# Side-chain swaps in a nanobody against a Nanoarchaeota DUF3006 protein

A binder to this DUF3006 domain-containing protein from Nanoarchaeota faces a mixed surface, where aromatic and aliphatic side chains lie beside glutamates and an arginine. It must cover the oily groups without stripping water from charges that it cannot pair. All structures and binding outcomes here are computed predictions, not measurements, and await experimental testing.

Target: MYEGFLHLNEGLIYGVIREIKKDRILVEAGGERKYYDLEAIPMGISEGDYVRLFVRDGKVFFIEKLSREEYEEFRRILEDLIKLK

Starting nanobody (VHH): QVQLVETGGGLVQPGGSLKLSCAASGSTLRIFFAGWYRQAPGKQRELVATMFGDIPRNSEDSVKGRFTISRDNAKNTVYLQMNSLKPEDTAVYYCNADLLGLPIRSYWGQGTQVTVSS

Numbering is sequential along each chain, with no antibody scheme. The site spans the target's strands (L12, Y14, R52, F54, F62, E64, K65), loop residue L66 and helical residues (E69, E70, E73, F74, I77, L78, L81). Every swap is in the nanobody, and each mutant is compared with its parent, the best design up to that point.

## 1. F32M and L100F

Swapping in M32 and F100 leaves the modelled interaction about as strong as before, so the parent stays. In CDR1, F32 rests against target Y14, F74 and I77, whereas methionine keeps only I77. In CDR3, F100 adds target F74 to the I77 contact that leucine makes. The pose shifts, and one ring may be compensating for the loss of the other.

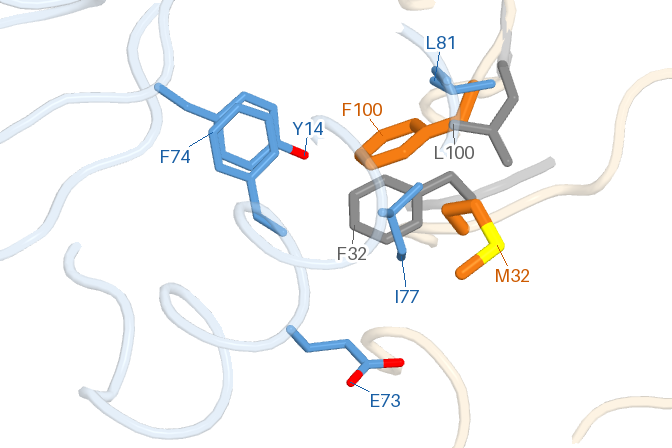
F32M and L100F near target Y14, F74 and I77, with old side chains gray, new ones orange and target residues blue. Only one of the repeated predictions is pictured each time, with dashes for its possible hydrogen bonds; the discussion ignores those that don't recur across predictions.

## 2. I104F

I104F makes no appreciable difference to the modelled interaction and is not kept. This CDR3 isoleucine only grazes target L12, F74, L78 and L81, while phenylalanine settles against F74, L78 and L81. There is room for a ring, but the closer contact brings no evident benefit.

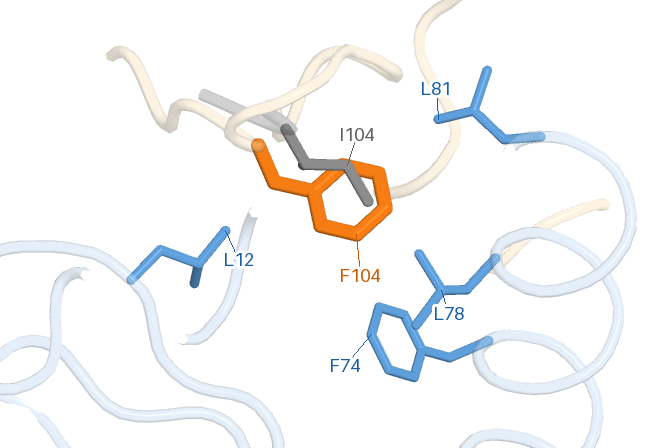
I104F beside target L12, F74, L78 and L81.

## 3. F52Y and I104L

With F52Y and I104L, the modelled interaction gets stronger, and this mutant becomes the parent. At CDR2 position 52, tyrosine retains target Y14, L66 and E70 but trades F74 for R52. L104 nestles against target L12, Y14 and F74, perhaps because leucine's branching fits better than isoleucine's. The backbone of nanobody D54 also gains a hydrogen bond to target E73. Neither swap can be credited alone.

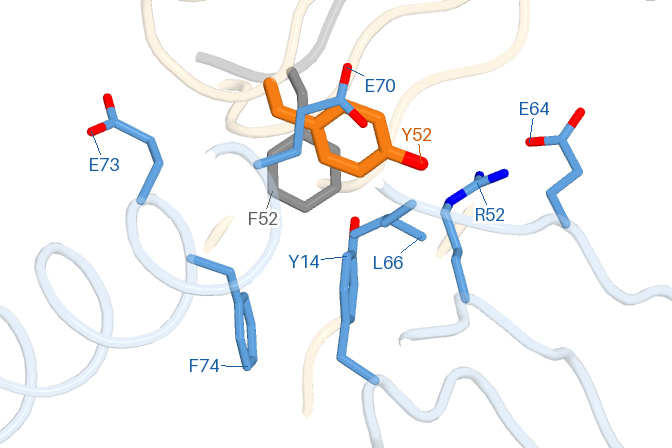
F52Y among target Y14, R52, L66, E70 and F74.

## 4. F33W, T50L and I55M

Combining F33W, T50L and I55M makes the modelled interaction far weaker, and no reliable complex emerges. In the parent, F33 leans on target R52, T50 has no lasting contact, and I55 lies along target E69, E70 and E73. Added bulk at 33 or 50 might crowd the interface, but the cause is unresolved.

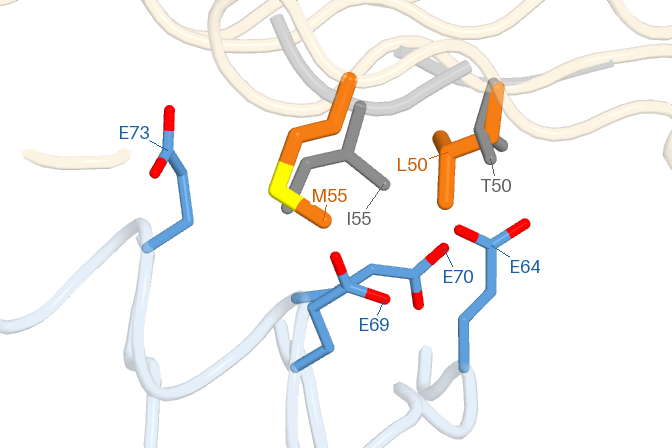
I55M and T50L laid onto the parent's pose, near target E64, E69, E70 and E73.

## 5. F32Y

F32Y weakens the modelled interaction. Tyrosine preserves phenylalanine's contacts with target Y14, E73, F74 and I77 and adds a hydrogen bond to the backbone of E70. Removing water from a hydroxyl in this largely oily spot may cost more than the new bond returns.

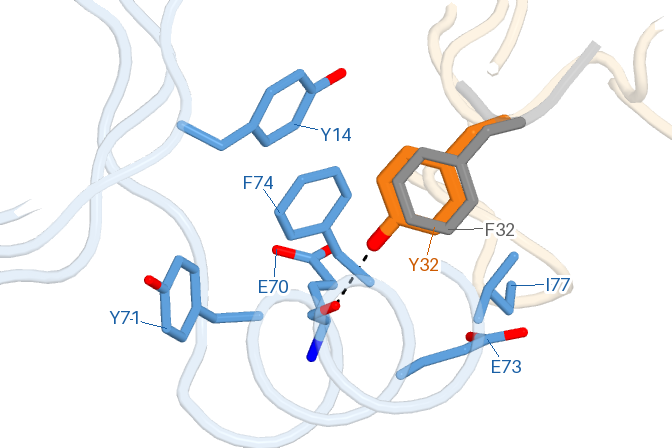
F32Y with target Y14, E70, E73, F74 and I77.

## 6. F32N

The F32N mutant has a much weaker modelled interaction, with no dependable placement on the target. Asparagine is small and polar, and probably cannot replace the ring's cover over target Y14, F74 and I77. Together with F32Y, this suggests that position 32 needs nonpolar bulk.

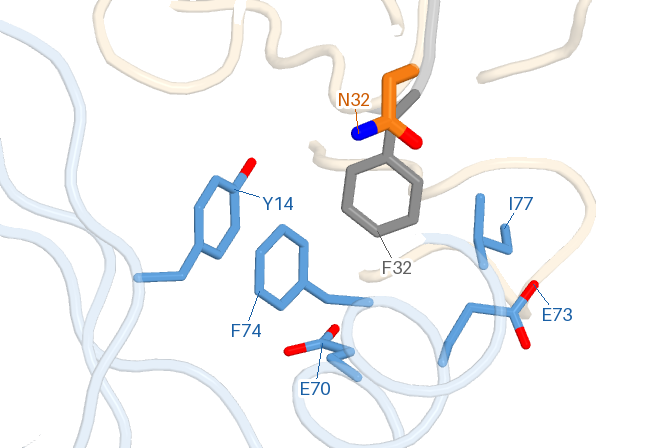
F32N superposed on the parent's pose, with target Y14, F74 and I77.

## 7. L102M and R105L

When L102M accompanies R105L, the modelled interaction weakens sharply and the binding geometry becomes uncertain. In the parent's CDR3, L102 touches target F5, L81 and K85, while R105 merely brushes L12. Methionine is more flexible than leucine, and R105L removes a charge, but the two effects cannot be separated.

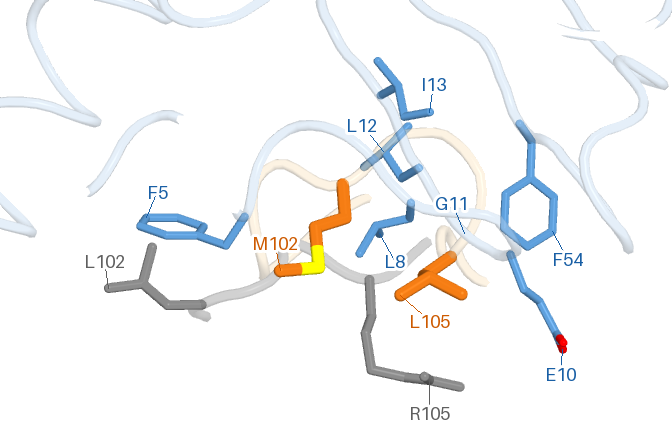
L102M and R105L overlaid on the parent's pose, near target F5, L8 and L12.

## 8. Y52R and D54L

Y52R with D54L gives a far weaker modelled interaction and no trustworthy pose. The parent's Y52 contacts target Y14, R52, L66 and E70, so an arginine here could bring positive charge close to the target's own. D54L removes a negative charge near target E73, but any relief is insufficient to rescue the pair.

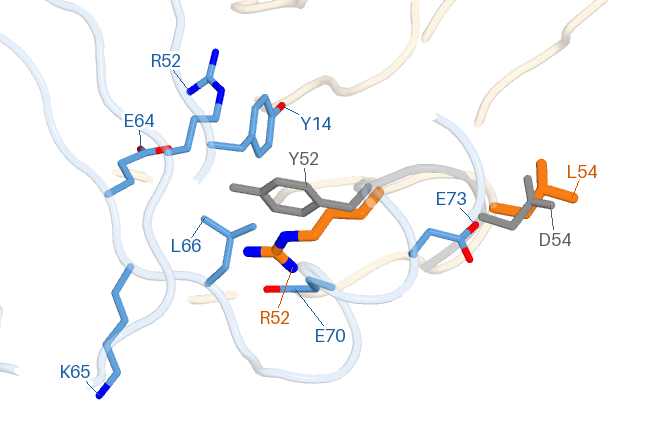
Y52R and D54L placed on the parent's pose, near target Y14, R52, E70 and E73.

## 9. I55Y

The swap I55Y yields a weaker modelled interaction. Isoleucine at this CDR2 position lies against target E69, E70 and E73, presumably along their hydrocarbon stems. Tyrosine loses E73, suggesting that a long, flat ring fits this helical surface less well. A new contact between nanobody L104 and target F5 does not make up the difference.

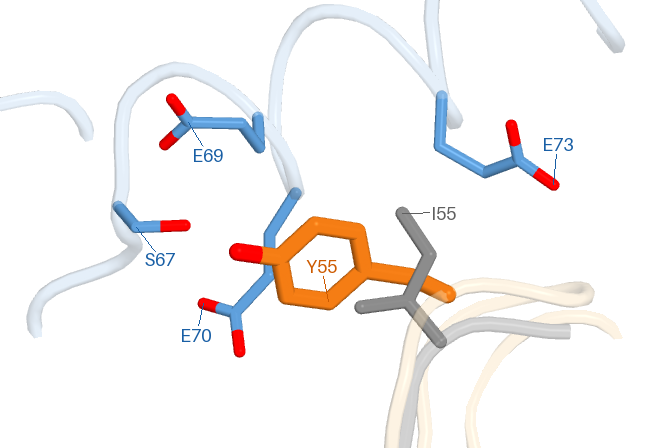
I55Y beside target E69, E70 and E73.

## 10. N96W and L102E

Introducing N96W and L102E greatly weakens the modelled interaction, leaving the nanobody's position in doubt. N96, in CDR3, hydrogen-bonds to target R52, and tryptophan replaces its small amide with a bulky ring. L102E puts a charge where leucine meets target F5, L81 and K85. Either could be responsible.

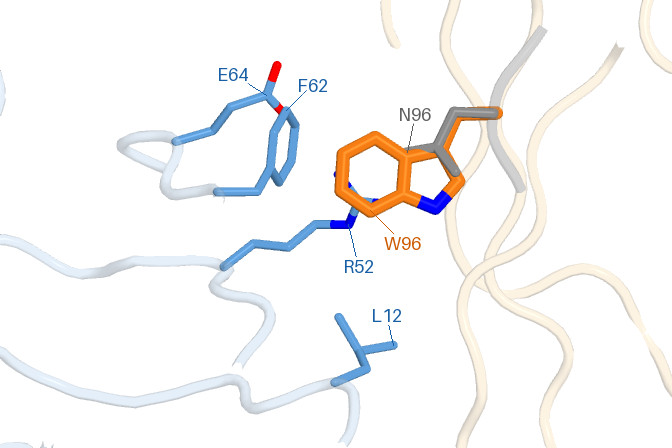
N96W set onto the parent's pose, with target L12, R52, F62 and E64.

## 11. D98P

After D98P, the modelled interaction is far weaker, and no credible complex is predicted. This CDR3 aspartate forms a salt bridge with target R52, hydrogen-bonds to Y14 and contacts L12. Proline can supply neither polar link and also constrains the backbone, so the result is consistent with D98 acting as an anchor.

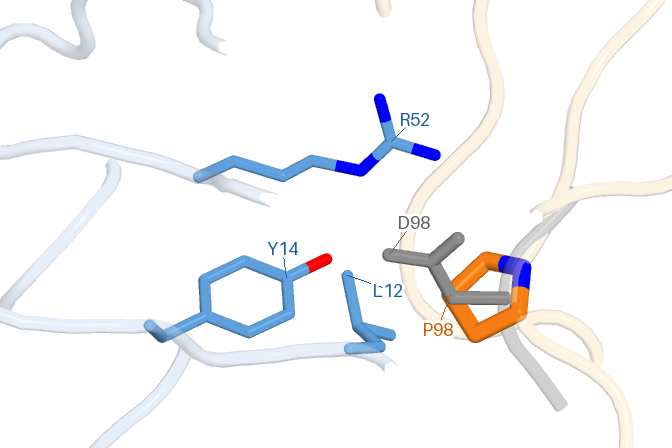
D98P laid onto the parent's pose, with target L12, Y14 and R52.

## 12. I55W and D98E

The pair I55W and D98E also leaves the modelled interaction much weaker, without a settled pose. Glutamate keeps the charge at 98, but its extra methylene may misalign it with target R52 and Y14. Tryptophan puts a large ring at 55, where tyrosine already fares poorly, so D98E cannot be judged separately.

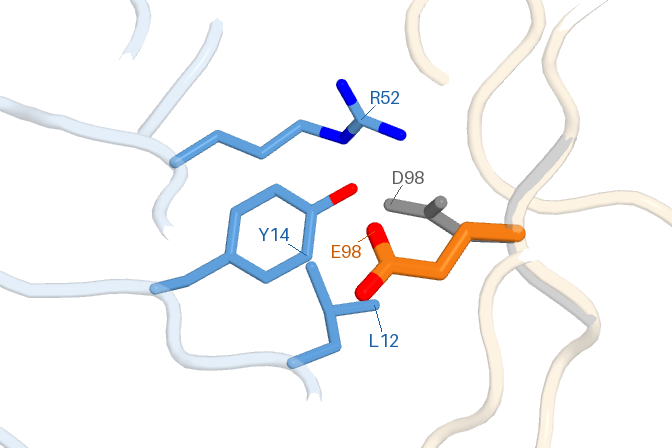
D98E superposed on the parent's pose, with target L12, Y14 and R52.

## 13. Y52L, D54S and P103E

Together, Y52L, D54S and P103E strengthen the modelled interaction, and all three pass into the new parent. L52 gives up target Y14 and R52, keeps L66 and E70, and gains E73 and F74. D54S removes a likely repulsion with target E73, although the backbone hydrogen bond goes too. In CDR3, E103 skims target F5, where proline has no steady contact.

Elsewhere, framework Y37 gains a hydrogen bond to target R52 and nanobody W108 meets target F54, while F32 loses target E73 and L102 loses target K85. Better fit at 52 and relief of like charges are both plausible contributors.

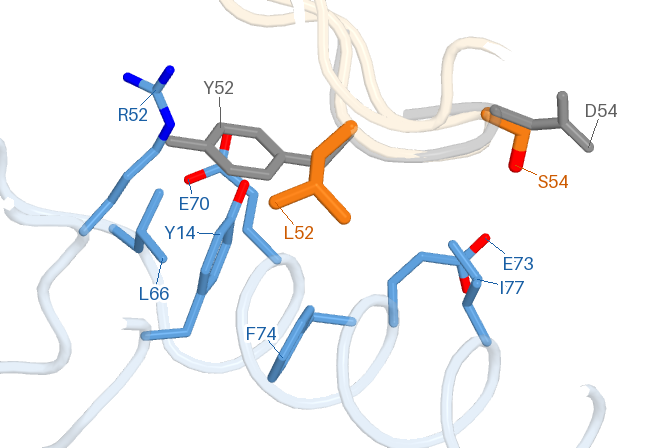
Y52L and D54S near target L66, E70, E73 and F74.

## 14. L102D

With L102D, the modelled interaction gets weaker. In this parent L102 only grazes target F5, and aspartate makes no lasting contact. So small a contact change explains little, and an effect on the shape of CDR3 is possible.

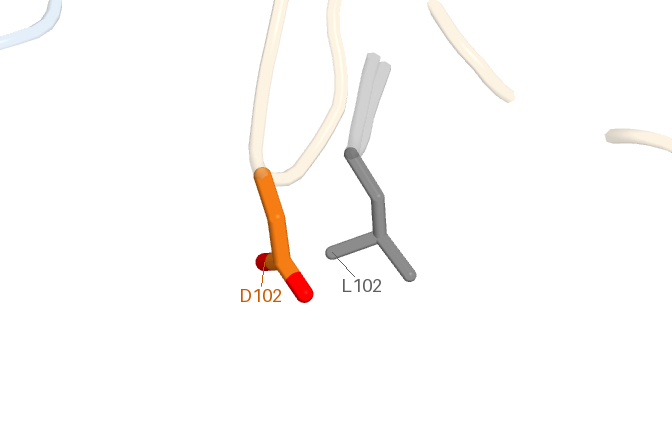
L102D, with no target residue close enough to be drawn.

## 15. L52F, G101L and L104F

The mutant carrying L52F, G101L and L104F shows a much weaker modelled interaction. F52 trades target E73 for Y14, F104 keeps leucine's partners, and L101 loses glycine's faint contact with target Y2. Nanobody F32 also loses target Y14 and gains L81. Earlier designs accommodate phenylalanine at 52 and 104, which casts suspicion on losing the flexible CDR3 glycine, though no mutant isolates that swap.

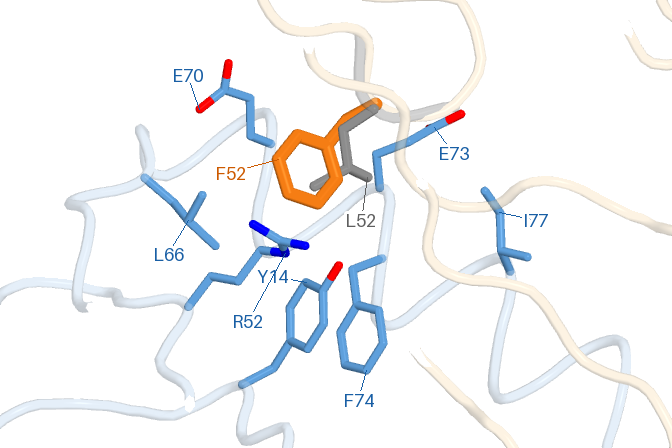
L52F among target Y14, L66, E70, E73 and F74.

## 16. E103V

Making the E103V swap weakens the modelled interaction. Valine loses glutamate's light touch on target F5, and the hydrogen bond from nanobody Y37 to target R52 disappears. Glutamate may therefore help indirectly, through charge or loop conformation.

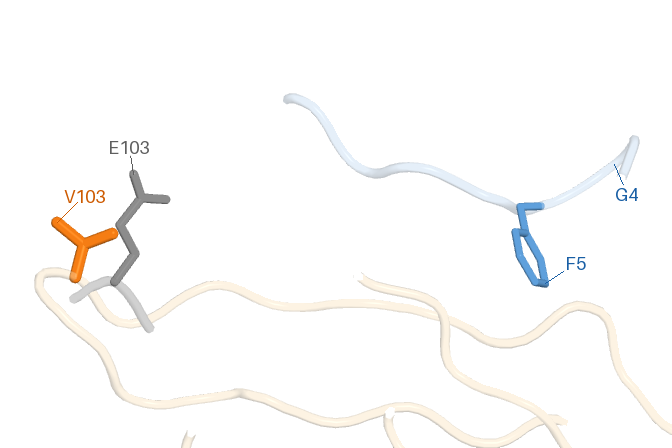
E103V near target G4 and F5.

## 17. I55R

I55R leaves the modelled interaction far weaker. Although target E69, E70 and E73 might seem to invite a positive charge, arginine only brushes E73 and loses isoleucine's close fit. The pose shifts: nanobody L52 loses target F74, while R57 gains a salt bridge to target E64. Shape appears to matter more than opposite charge at position 55.

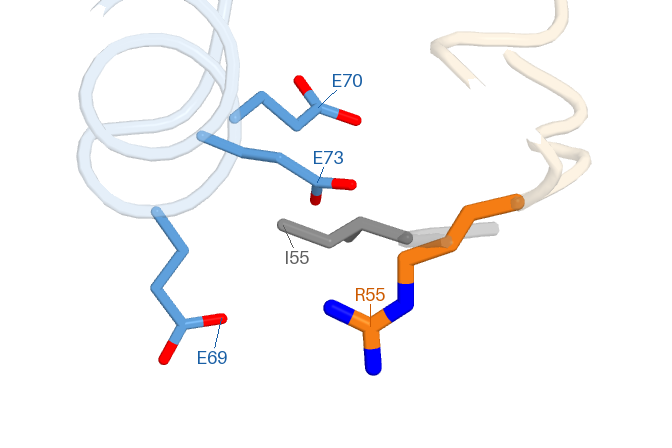
I55R facing target E69, E70 and E73.

## 18. R105E

Under the charge reversal R105E, the modelled interaction grows stronger, and the swap is carried forward. Both arginine and glutamate make only glancing contact with target L12. The contacts do not explain the gain, which might reflect longer-range electrostatics or the conformation of CDR3.

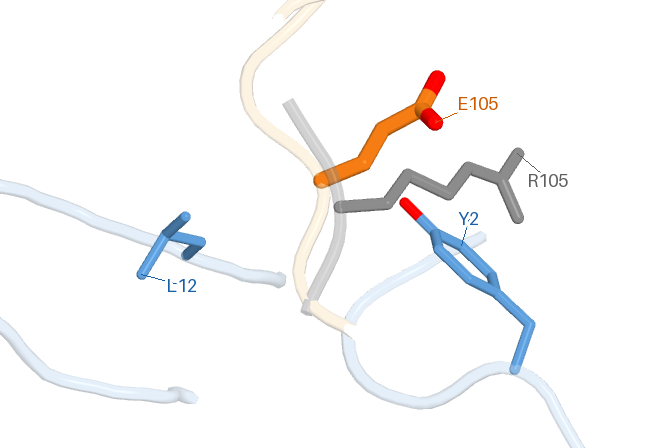
R105E near target Y2 and L12.

## 19. R57Y, S106T and Y107I

With R57Y, S106T and Y107I, the modelled interaction becomes far weaker and no convincing pose remains. R57, in CDR2, forms a salt bridge with target E70 and a hydrogen bond to the backbone of K65, an arrangement tyrosine cannot reproduce. That loss is a likely cause, but S106, which contacts target L12, and Y107, which has no steady partner, change as well.

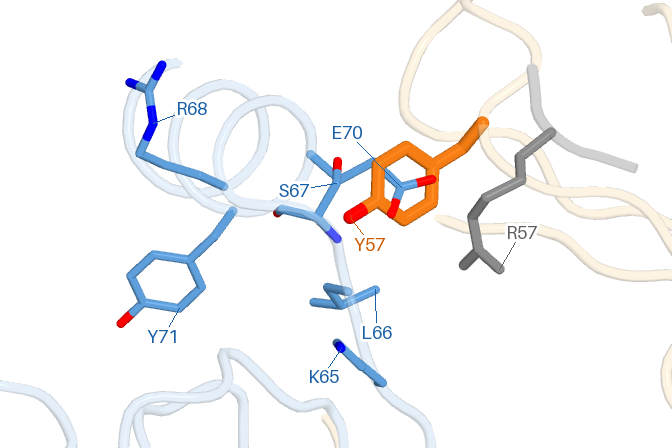
R57Y overlaid on the parent's pose, with target K65, L66 and E70.

## What the predictions favor

The best design is mutant 18, which differs from the start by F52L, D54S, P103E, I104L and R105E. Its modelled interaction is far stronger than the starting nanobody's, and its interface is predicted with confidence.

Final nanobody: QVQLVETGGGLVQPGGSLKLSCAASGSTLRIFFAGWYRQAPGKQRELVATMLGSIPRNSEDSVKGRFTISRDNAKNTVYLQMNSLKPEDTAVYYCNADLLGLELESYWGQGTQVTVSS

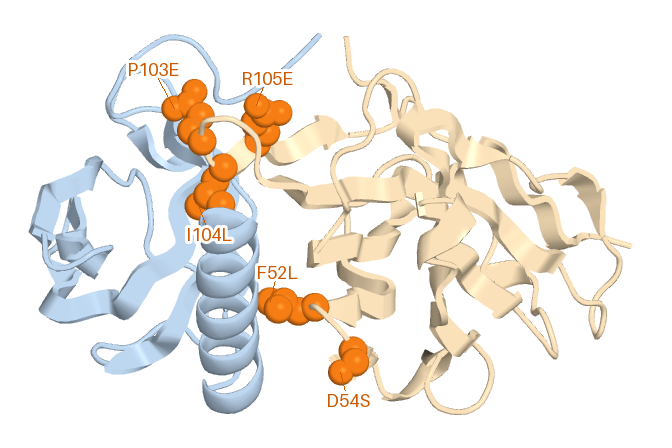
The final complex, with the target pale blue, the nanobody pale orange and side chains that differ from the start as orange spheres.

The predictions favor nonpolar cover for the target's oily patch. In the nanobody, that means phenylalanine at 32 against target Y14, F74 and I77, and leucines at 52 against L66 and F74, at 100 against L78 and L81, and at 104 against L12 and F74. Compact isoleucine at 55 suits the target's glutamate-lined helix.

The favored design also pairs the target's charges. Nanobody D98 engages target R52 and Y14, with N96 and Y37 also bonding to R52 and F33 resting against it. Y37 reaches target E64 as well, and R57 holds target E70 and the K65 backbone. Glutamates at 103 and 105 are preferred despite little direct contact. Neutral serine at 54 and glycine at 101 are worth retaining, on less direct evidence.

The models argue against polar side chains at 32, tyrosine or arginine at 55, proline at 98, aspartate at 102 and valine at 103. An added hydrogen bond or a nearby opposite charge does not by itself promise stronger predicted binding on this surface.